Reshaping a minibinder against an aromatic ring hydroxylase

The target was an aromatic ring hydroxylase from the Parcubacteria group, possibly a single domain of it: METDTIITQLQTVKDPEIGLDVYSLGLIYEIKPDGEAVSLTITYTTPFCPYGEQMKEDIREAVKQAGASPVEIEVTFDPPWQPPSDLRELLGV

The starting design was a 92-residue minibinder: QSLLDFILEEYKDDPDIREIAIKAYNRAEKEFERRYGGKFKSEYARMNAFIVILFKEFVRVYKEKFGPDADEIEIFAKLHKPVKLYMIIGAQ

The two are predicted to dock like this:
Amino acid sequence: METDTIITQLQTVKDPEIGLDVYSLGLIYEIKPDGEAVSLTITYTTPFCPYGEQMKEDIREAVKQAGASPVEIEVTFDPPWQPPSDLRELLGV
Amino acid sequence: QSLLDFILEEYKDDPDIREIAIKAYNRAEKEFERRYGGKFKSEYARMNAFIVILFKEFVRVYKEKFGPDADEIEIFAKLHKPVKLYMIIGAQ
């Protein structure tokens, strides 16, 4: 499975608070394809994200749309999220 | 511009949330100092530790004002956006 195809689908999943996609926000720590199976390691901007479960399921569905089966997702806060260096530019600030 | 400033700007028209935020922020500062008192590995590590305490105090103060049955997910949502914006823009 091509990682670029997975990334393209992840870019369709928007953060509900600021309108950028989960990949551009730096929430995807690792993408590990193995045949048709895909394992992801993801994070949220804080451990108190009220949208975490919804975003995780949206990510799962997006990766399935790329052709993955099964999809496994691990959520971690180690390391804690830091905004990517280009994020301020993407937001226009 | 402080983290508290980001929260108060989000809620400039909501005196109840502004009061809760101020009380919670003051409590979080005191609890943070009591718990940690010292230096962290980085300013970002320090900020993340403070944010954890702030969310907990915000929930506590919110429930003191509006009752214990308030939905914590909805309370988190009130604080989460301005905190995220601070982390992106204000933590310089």

The site consisted mostly of target loops. It included an acidic pair, D15 and E17, next to I18, a stretch from T45 to P50 featuring F48, and a largely hydrophobic patch around W81, P83 and L87, bordered by R88. The binder met it mainly with helix 4, supported by helix 3. All structures and binding effects here were computed, not measured. Each trial was built on and compared with the best design so far, the incumbent.

Trial 1, V52→I/A77→W, came out far behind in the prediction. Binder V52 had rested on target F48, and binder A77 on target P50, but the variant could not be placed reliably. Tryptophan may have been too large for alanine's space.

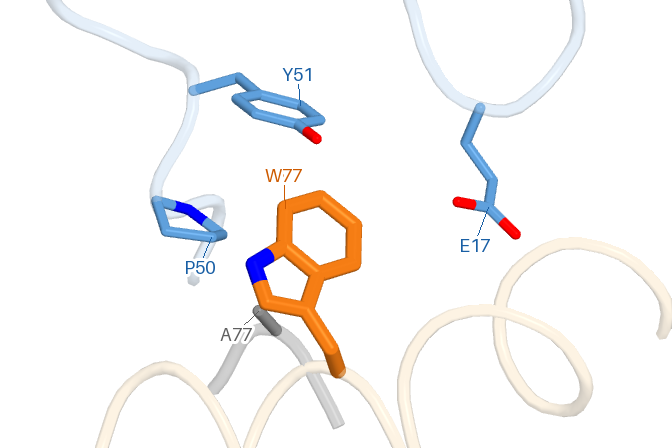
Binder A77→W, with the old side chain in gray, the new one in orange and target E17, P50 and Y51 in blue. The close-ups each come from a single predicted structure, whose polar contacts are dashed; a bond that most other predictions lack is treated as absent in the text.

Trial 2, I73→Y/K84→E, was predicted to improve binding and became the incumbent. On helix 4, K84 had formed salt bridges with target D15 and E17. Glutamate put a like charge beside them, normally a cost, but kept the packing against target I18 and T45 and added a hydrogen bond to T45, which may have compensated. Binder Y73 only grazed target P50, where isoleucine had packed.

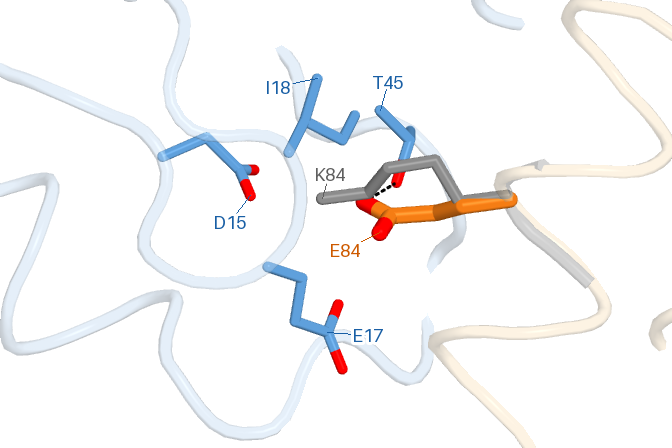
Binder K84→E beside target D15, E17, I18 and T45.

For trial 3, F55→M/F76→K/I89→L, the predicted effect was positive, and all three replacements were kept. Binder M55 and K76 lay against target F48 as the phenylalanines had, perhaps fitting their flexible chains around its ring more easily. Binder L89 retained a backbone hydrogen bond to target R88 but lost packing on R88 and V93. Meanwhile, binder Y73 gained contact with target F48 and a hydrogen bond to the backbone of C49.

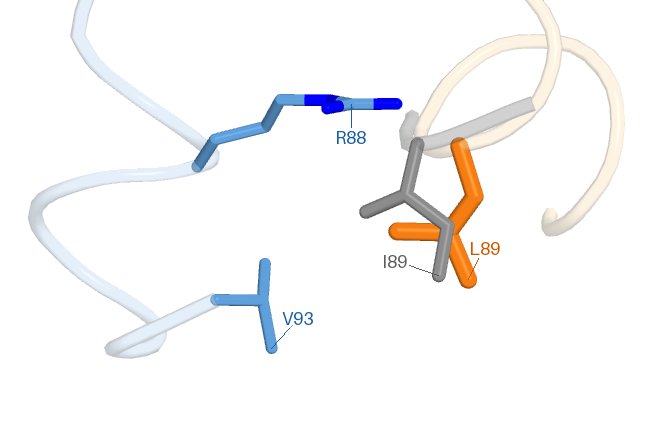
Binder I89→L beside target R88 and V93.

Trial 4, Y44→R/L79→M/K81→M/A91→R, was expected to hurt badly. No dependable complex emerged. Binder Y44, on helix 3, had covered target Q82 and P83, and binder K81 had leaned on target E17, while the other two made only glancing contact. Losing a ring that sat against proline was one plausible cost.

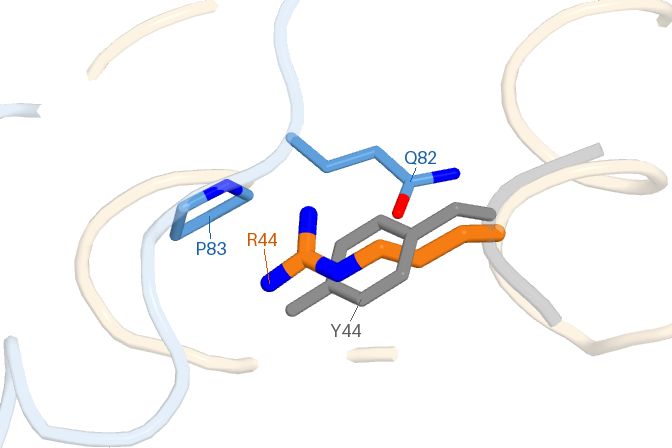
Binder Y44→R, overlaid on the incumbent's pose, near target Q82 and P83.

In trial 5, K76→W/H80→F/K81→R was predicted to impair binding severely. The variant had no trustworthy placement. Binder H80 had hydrogen-bonded to target T46 while nestling against F48, C49 and P50. Phenylalanine cannot make that bond, and tryptophan one turn away may have crowded the same loop.

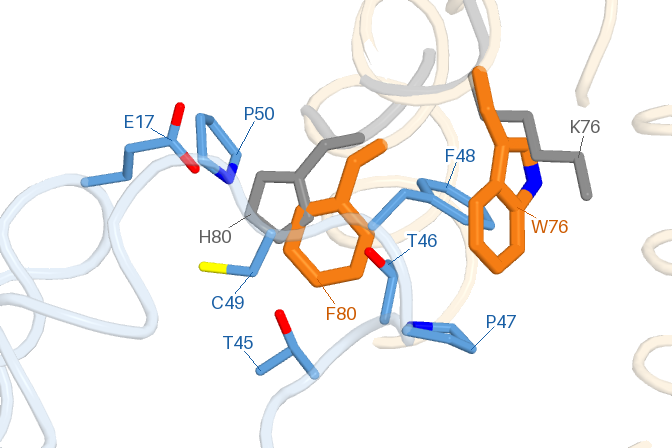
Binder H80→F/K76→W, overlaid on the incumbent's pose, with target E17 and T45 through P50.

Trial 6, Y44→S/K76→E/E84→Y/G90→E, had a strongly negative predicted effect. The replacements removed the binder's ring over target P83, its lysine on target F48 and its carboxylate at target T45. With the new arrangement uncertain, no single loss could be blamed.

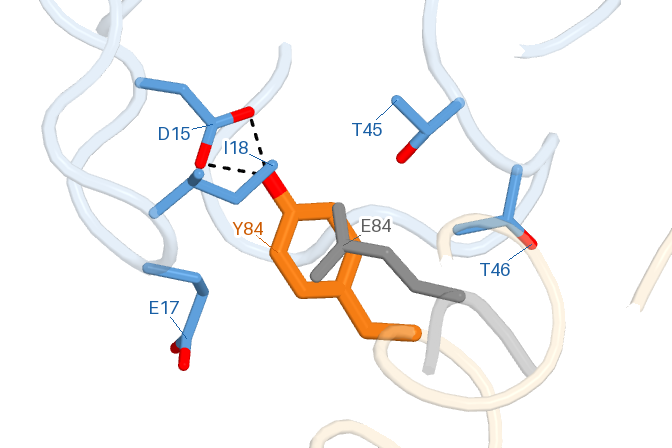
Binder E84→Y near target D15, E17, I18, T45 and T46.

With L79→A/L89→P, trial 7 fell far behind in the prediction. No convincing binding mode appeared. Binder L79 had only brushed target F48, whereas the backbone of binder L89 had bonded to target R88. Proline lacks an amide hydrogen and may have distorted the end of helix 4.

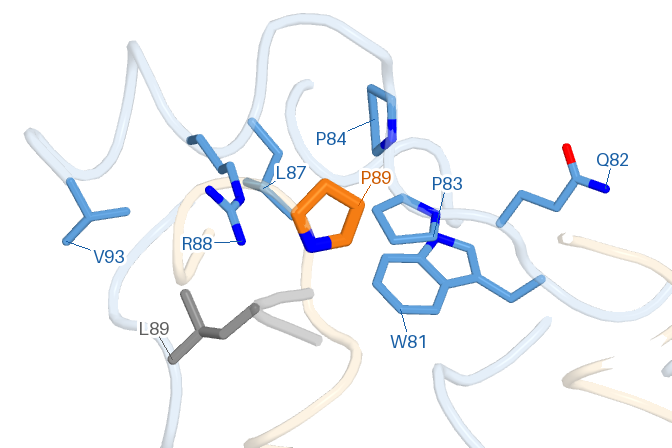
Binder L89→P, overlaid on the incumbent's pose, near target W81, L87, R88 and V93.

Trial 8, A77→I/E84→L, was expected to hurt greatly. Binder I77 reached target P50 and Y51, and binder L84 packed against target I18, T45 and W81. However, the hydrogen bond to T45 vanished, binder Y73 let go of target F48 and C49, and binder K76 moved off F48. The added hydrophobic contact apparently did not repay those losses.

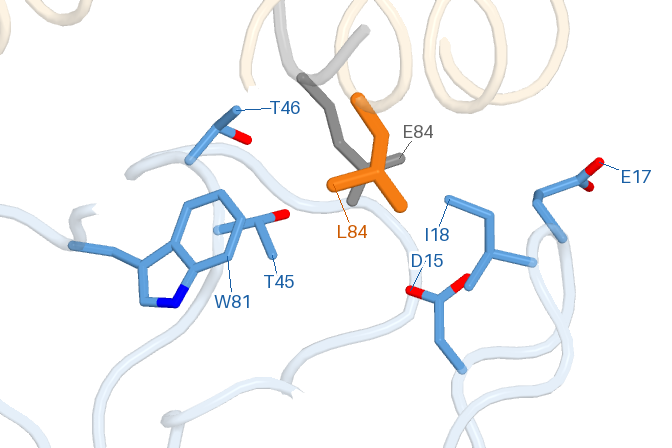
Binder E84→L among target D15, E17, I18, T45 and W81.

Trial 9, N48→Y/L89→F, came out behind in the prediction. On helix 3, Y48 added target P47 to an existing contact with P80. Binder F89 settled against target L91 and V93 but gave up the backbone bond to R88, possibly the more valuable interaction.

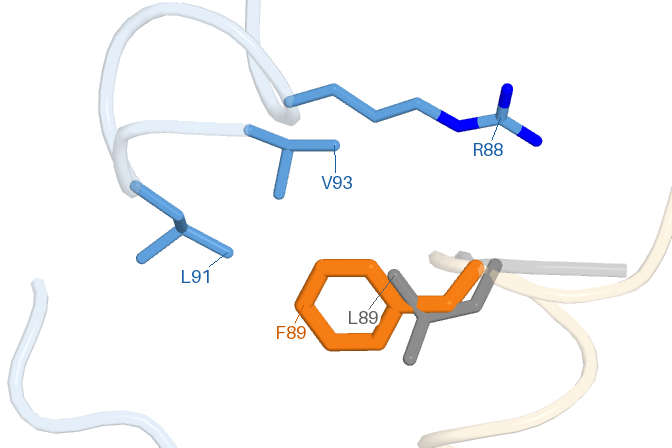
Binder L89→F beside target R88, L91 and V93.

For trial 10, I88→F/Q92→E, the predicted effect was sharply negative. Binder I88 had fitted among target I18, W81 and L87, while binder Q92 merely skimmed target R88. The variant's position was unresolved, but a rigid ring may have overfilled isoleucine's niche.

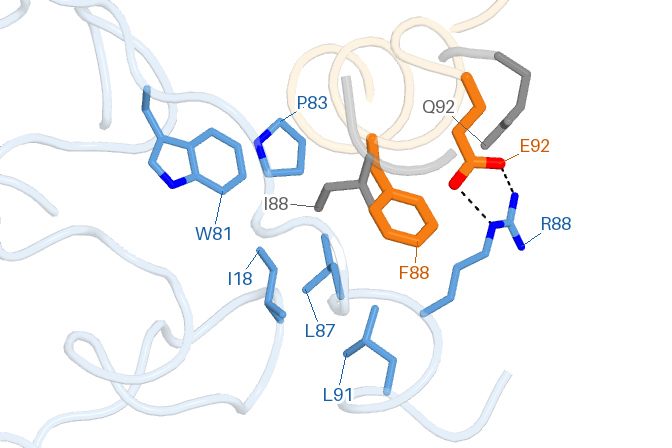
Binder I88→F/Q92→E near target I18, W81, L87 and R88.

Trial 11, Y44→V/K76→F/K81→R/M87→S, was predicted to impair binding heavily. It yielded no reliable complex. Shortening binder Y44 and M87 may have uncovered target W81, Q82 and P83. Phenylalanine at binder position 76 was a less obvious suspect, having packed against target F48 in the starting design.

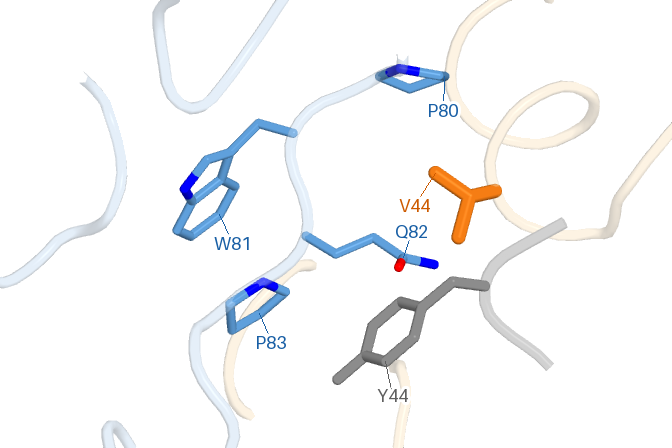
Binder Y44→V near target P80, W81, Q82 and P83.

Trial 12, M55→S/K81→N, came out about level in the prediction, so the incumbent stayed. Binder S55 still touched target F48, and binder N81 still touched target E17. This suggested that neither methionine's length nor lysine's charge was essential there.

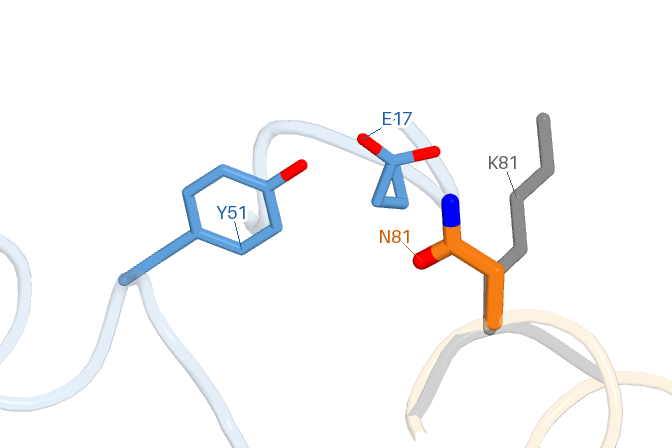
Binder K81→N beside target E17 and Y51.

In trial 13, M55→F/A77→R/V83→Q/I88→T was expected to hurt a great deal. Binder V83 had lain against target T46 and F48, and binder I88 against the hydrophobic patch. Polar replacements probably suited those surfaces poorly, and arginine demanded far more room than alanine, but there was no credible complex to inspect.

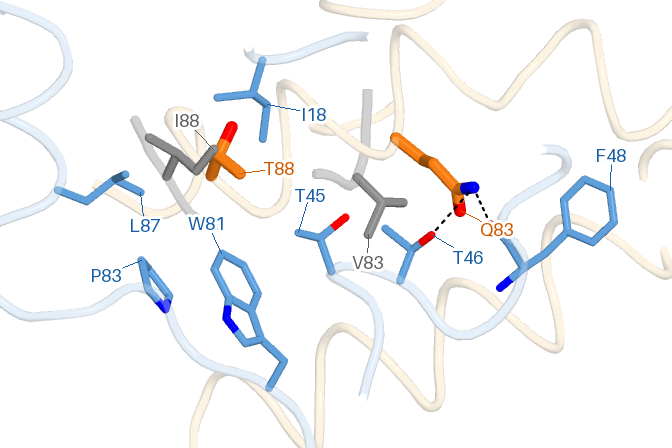
Binder I88→T/V83→Q near target I18, T46, F48, W81 and L87.

Trial 14, E9→K/V52→E/K63→R/F66→M, came out ahead in the prediction and became the incumbent. None of these positions, on helices 1 and 3, touched the target consistently before or after. Elsewhere, some interactions slipped, including binder M87's packing on target W81. The contacts did not explain the gain.

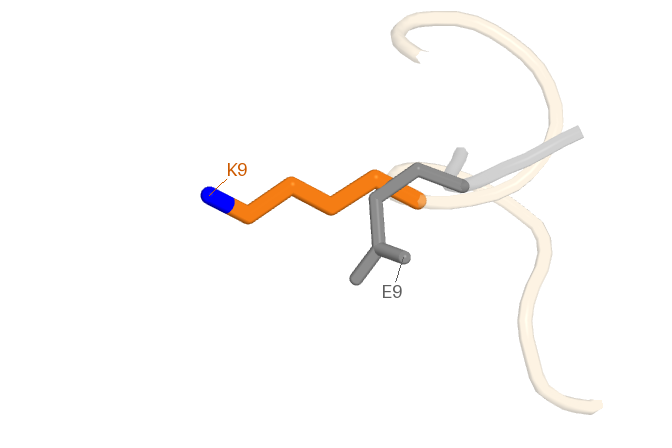
Binder E9→K, with no target residue close enough to draw.

Trial 15, M55→I/E84→L/M87→L/A91→V, had a large negative predicted effect. Both new leucines met target W81, binder I55 stayed on target F48, and binder V91 made no lasting contact. As in trial 8, the hydrogen bonds to target T45 and C49 disappeared, and binder Y73 and K76 left F48, suggesting the same poor exchange.

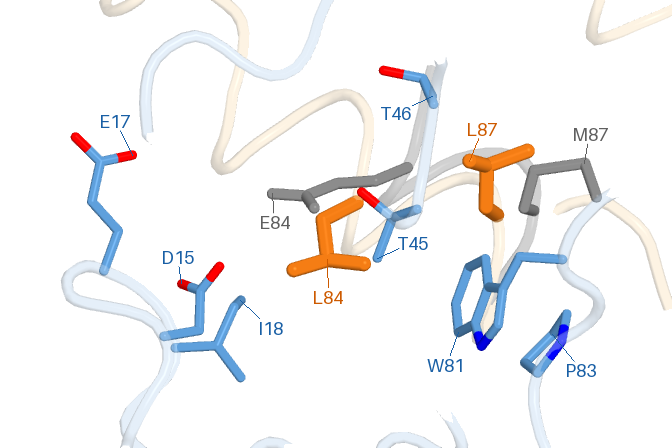
Binder E84→L/M87→L near target I18, T45, W81 and P83.

Trial 16, Y44→S/E84→F, landed far behind in the prediction. Binder F84 spread across target I18, L25, T45, W81, L87 and L91, while binder S44 lost target Q82 and P83 and scarcely reached P80. The binder shifted, taking its M55 and Y73 off target F48 and breaking the bond to C49. Burying the new ring may have come at that loop's expense.

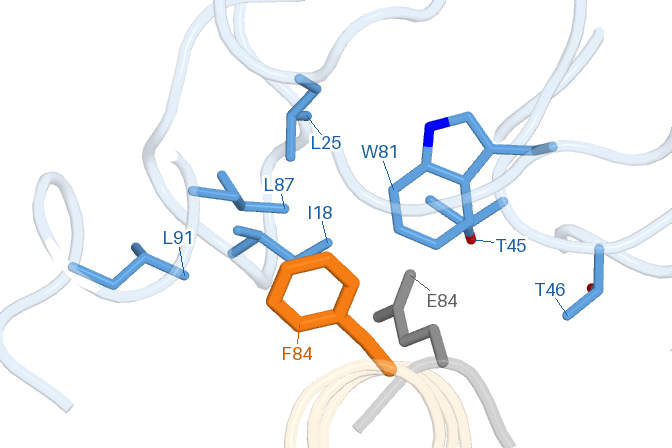
Binder E84→F among target I18, L25, T45, W81, L87 and L91.

The best design came from trial 14 and carried E9→K/V52→E/F55→M/K63→R/F66→M/I73→Y/F76→K/K84→E/I89→L. It was predicted to bind far better than the start, with a confidently modelled interface.

Its sequence was: QSLLDFILKEYKDDPDIREIAIKAYNRAEKEFERRYGGKFKSEYARMNAFIEILMKEFVRVYREKMGPDADEYEIKAKLHKPVELYMILGAQ

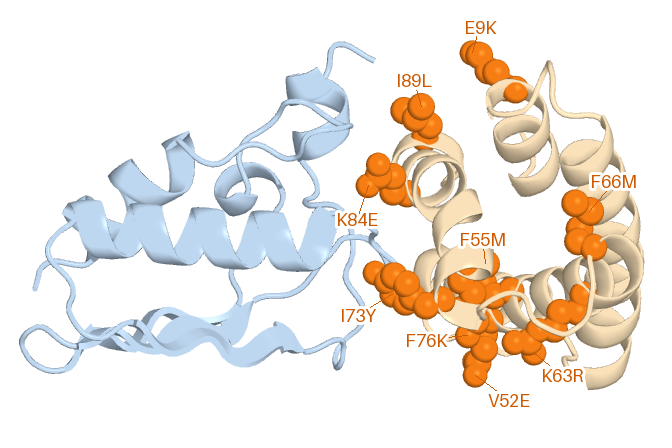
The final complex, with the target pale blue, the binder pale orange and side chains that differ from the start as orange spheres.

Because replacements always came in groups, preferences for single positions remained inferences. The predictions favored a binder that surrounded target F48, here with M55, Y73, K76, H80 and V83, and secured that loop with hydrogen bonds: binder Y73 to target C49, binder H80 to target T46, and binder E84 to target T45 despite the nearby acids. They also favored tyrosine at binder position 44 over target P83, isoleucine at 88 against target I18, W81 and L87, and a residue at 89 that preserved the backbone bond to target R88. Binder positions 55 and 81 tolerated smaller polar side chains. The predictions went against designs with bulk at 77, phenylalanine at 80, 88 or 89, polar residues at 83 and 88, proline at 89, or leucine or an aromatic ring at 84, even when these added hydrophobic contact.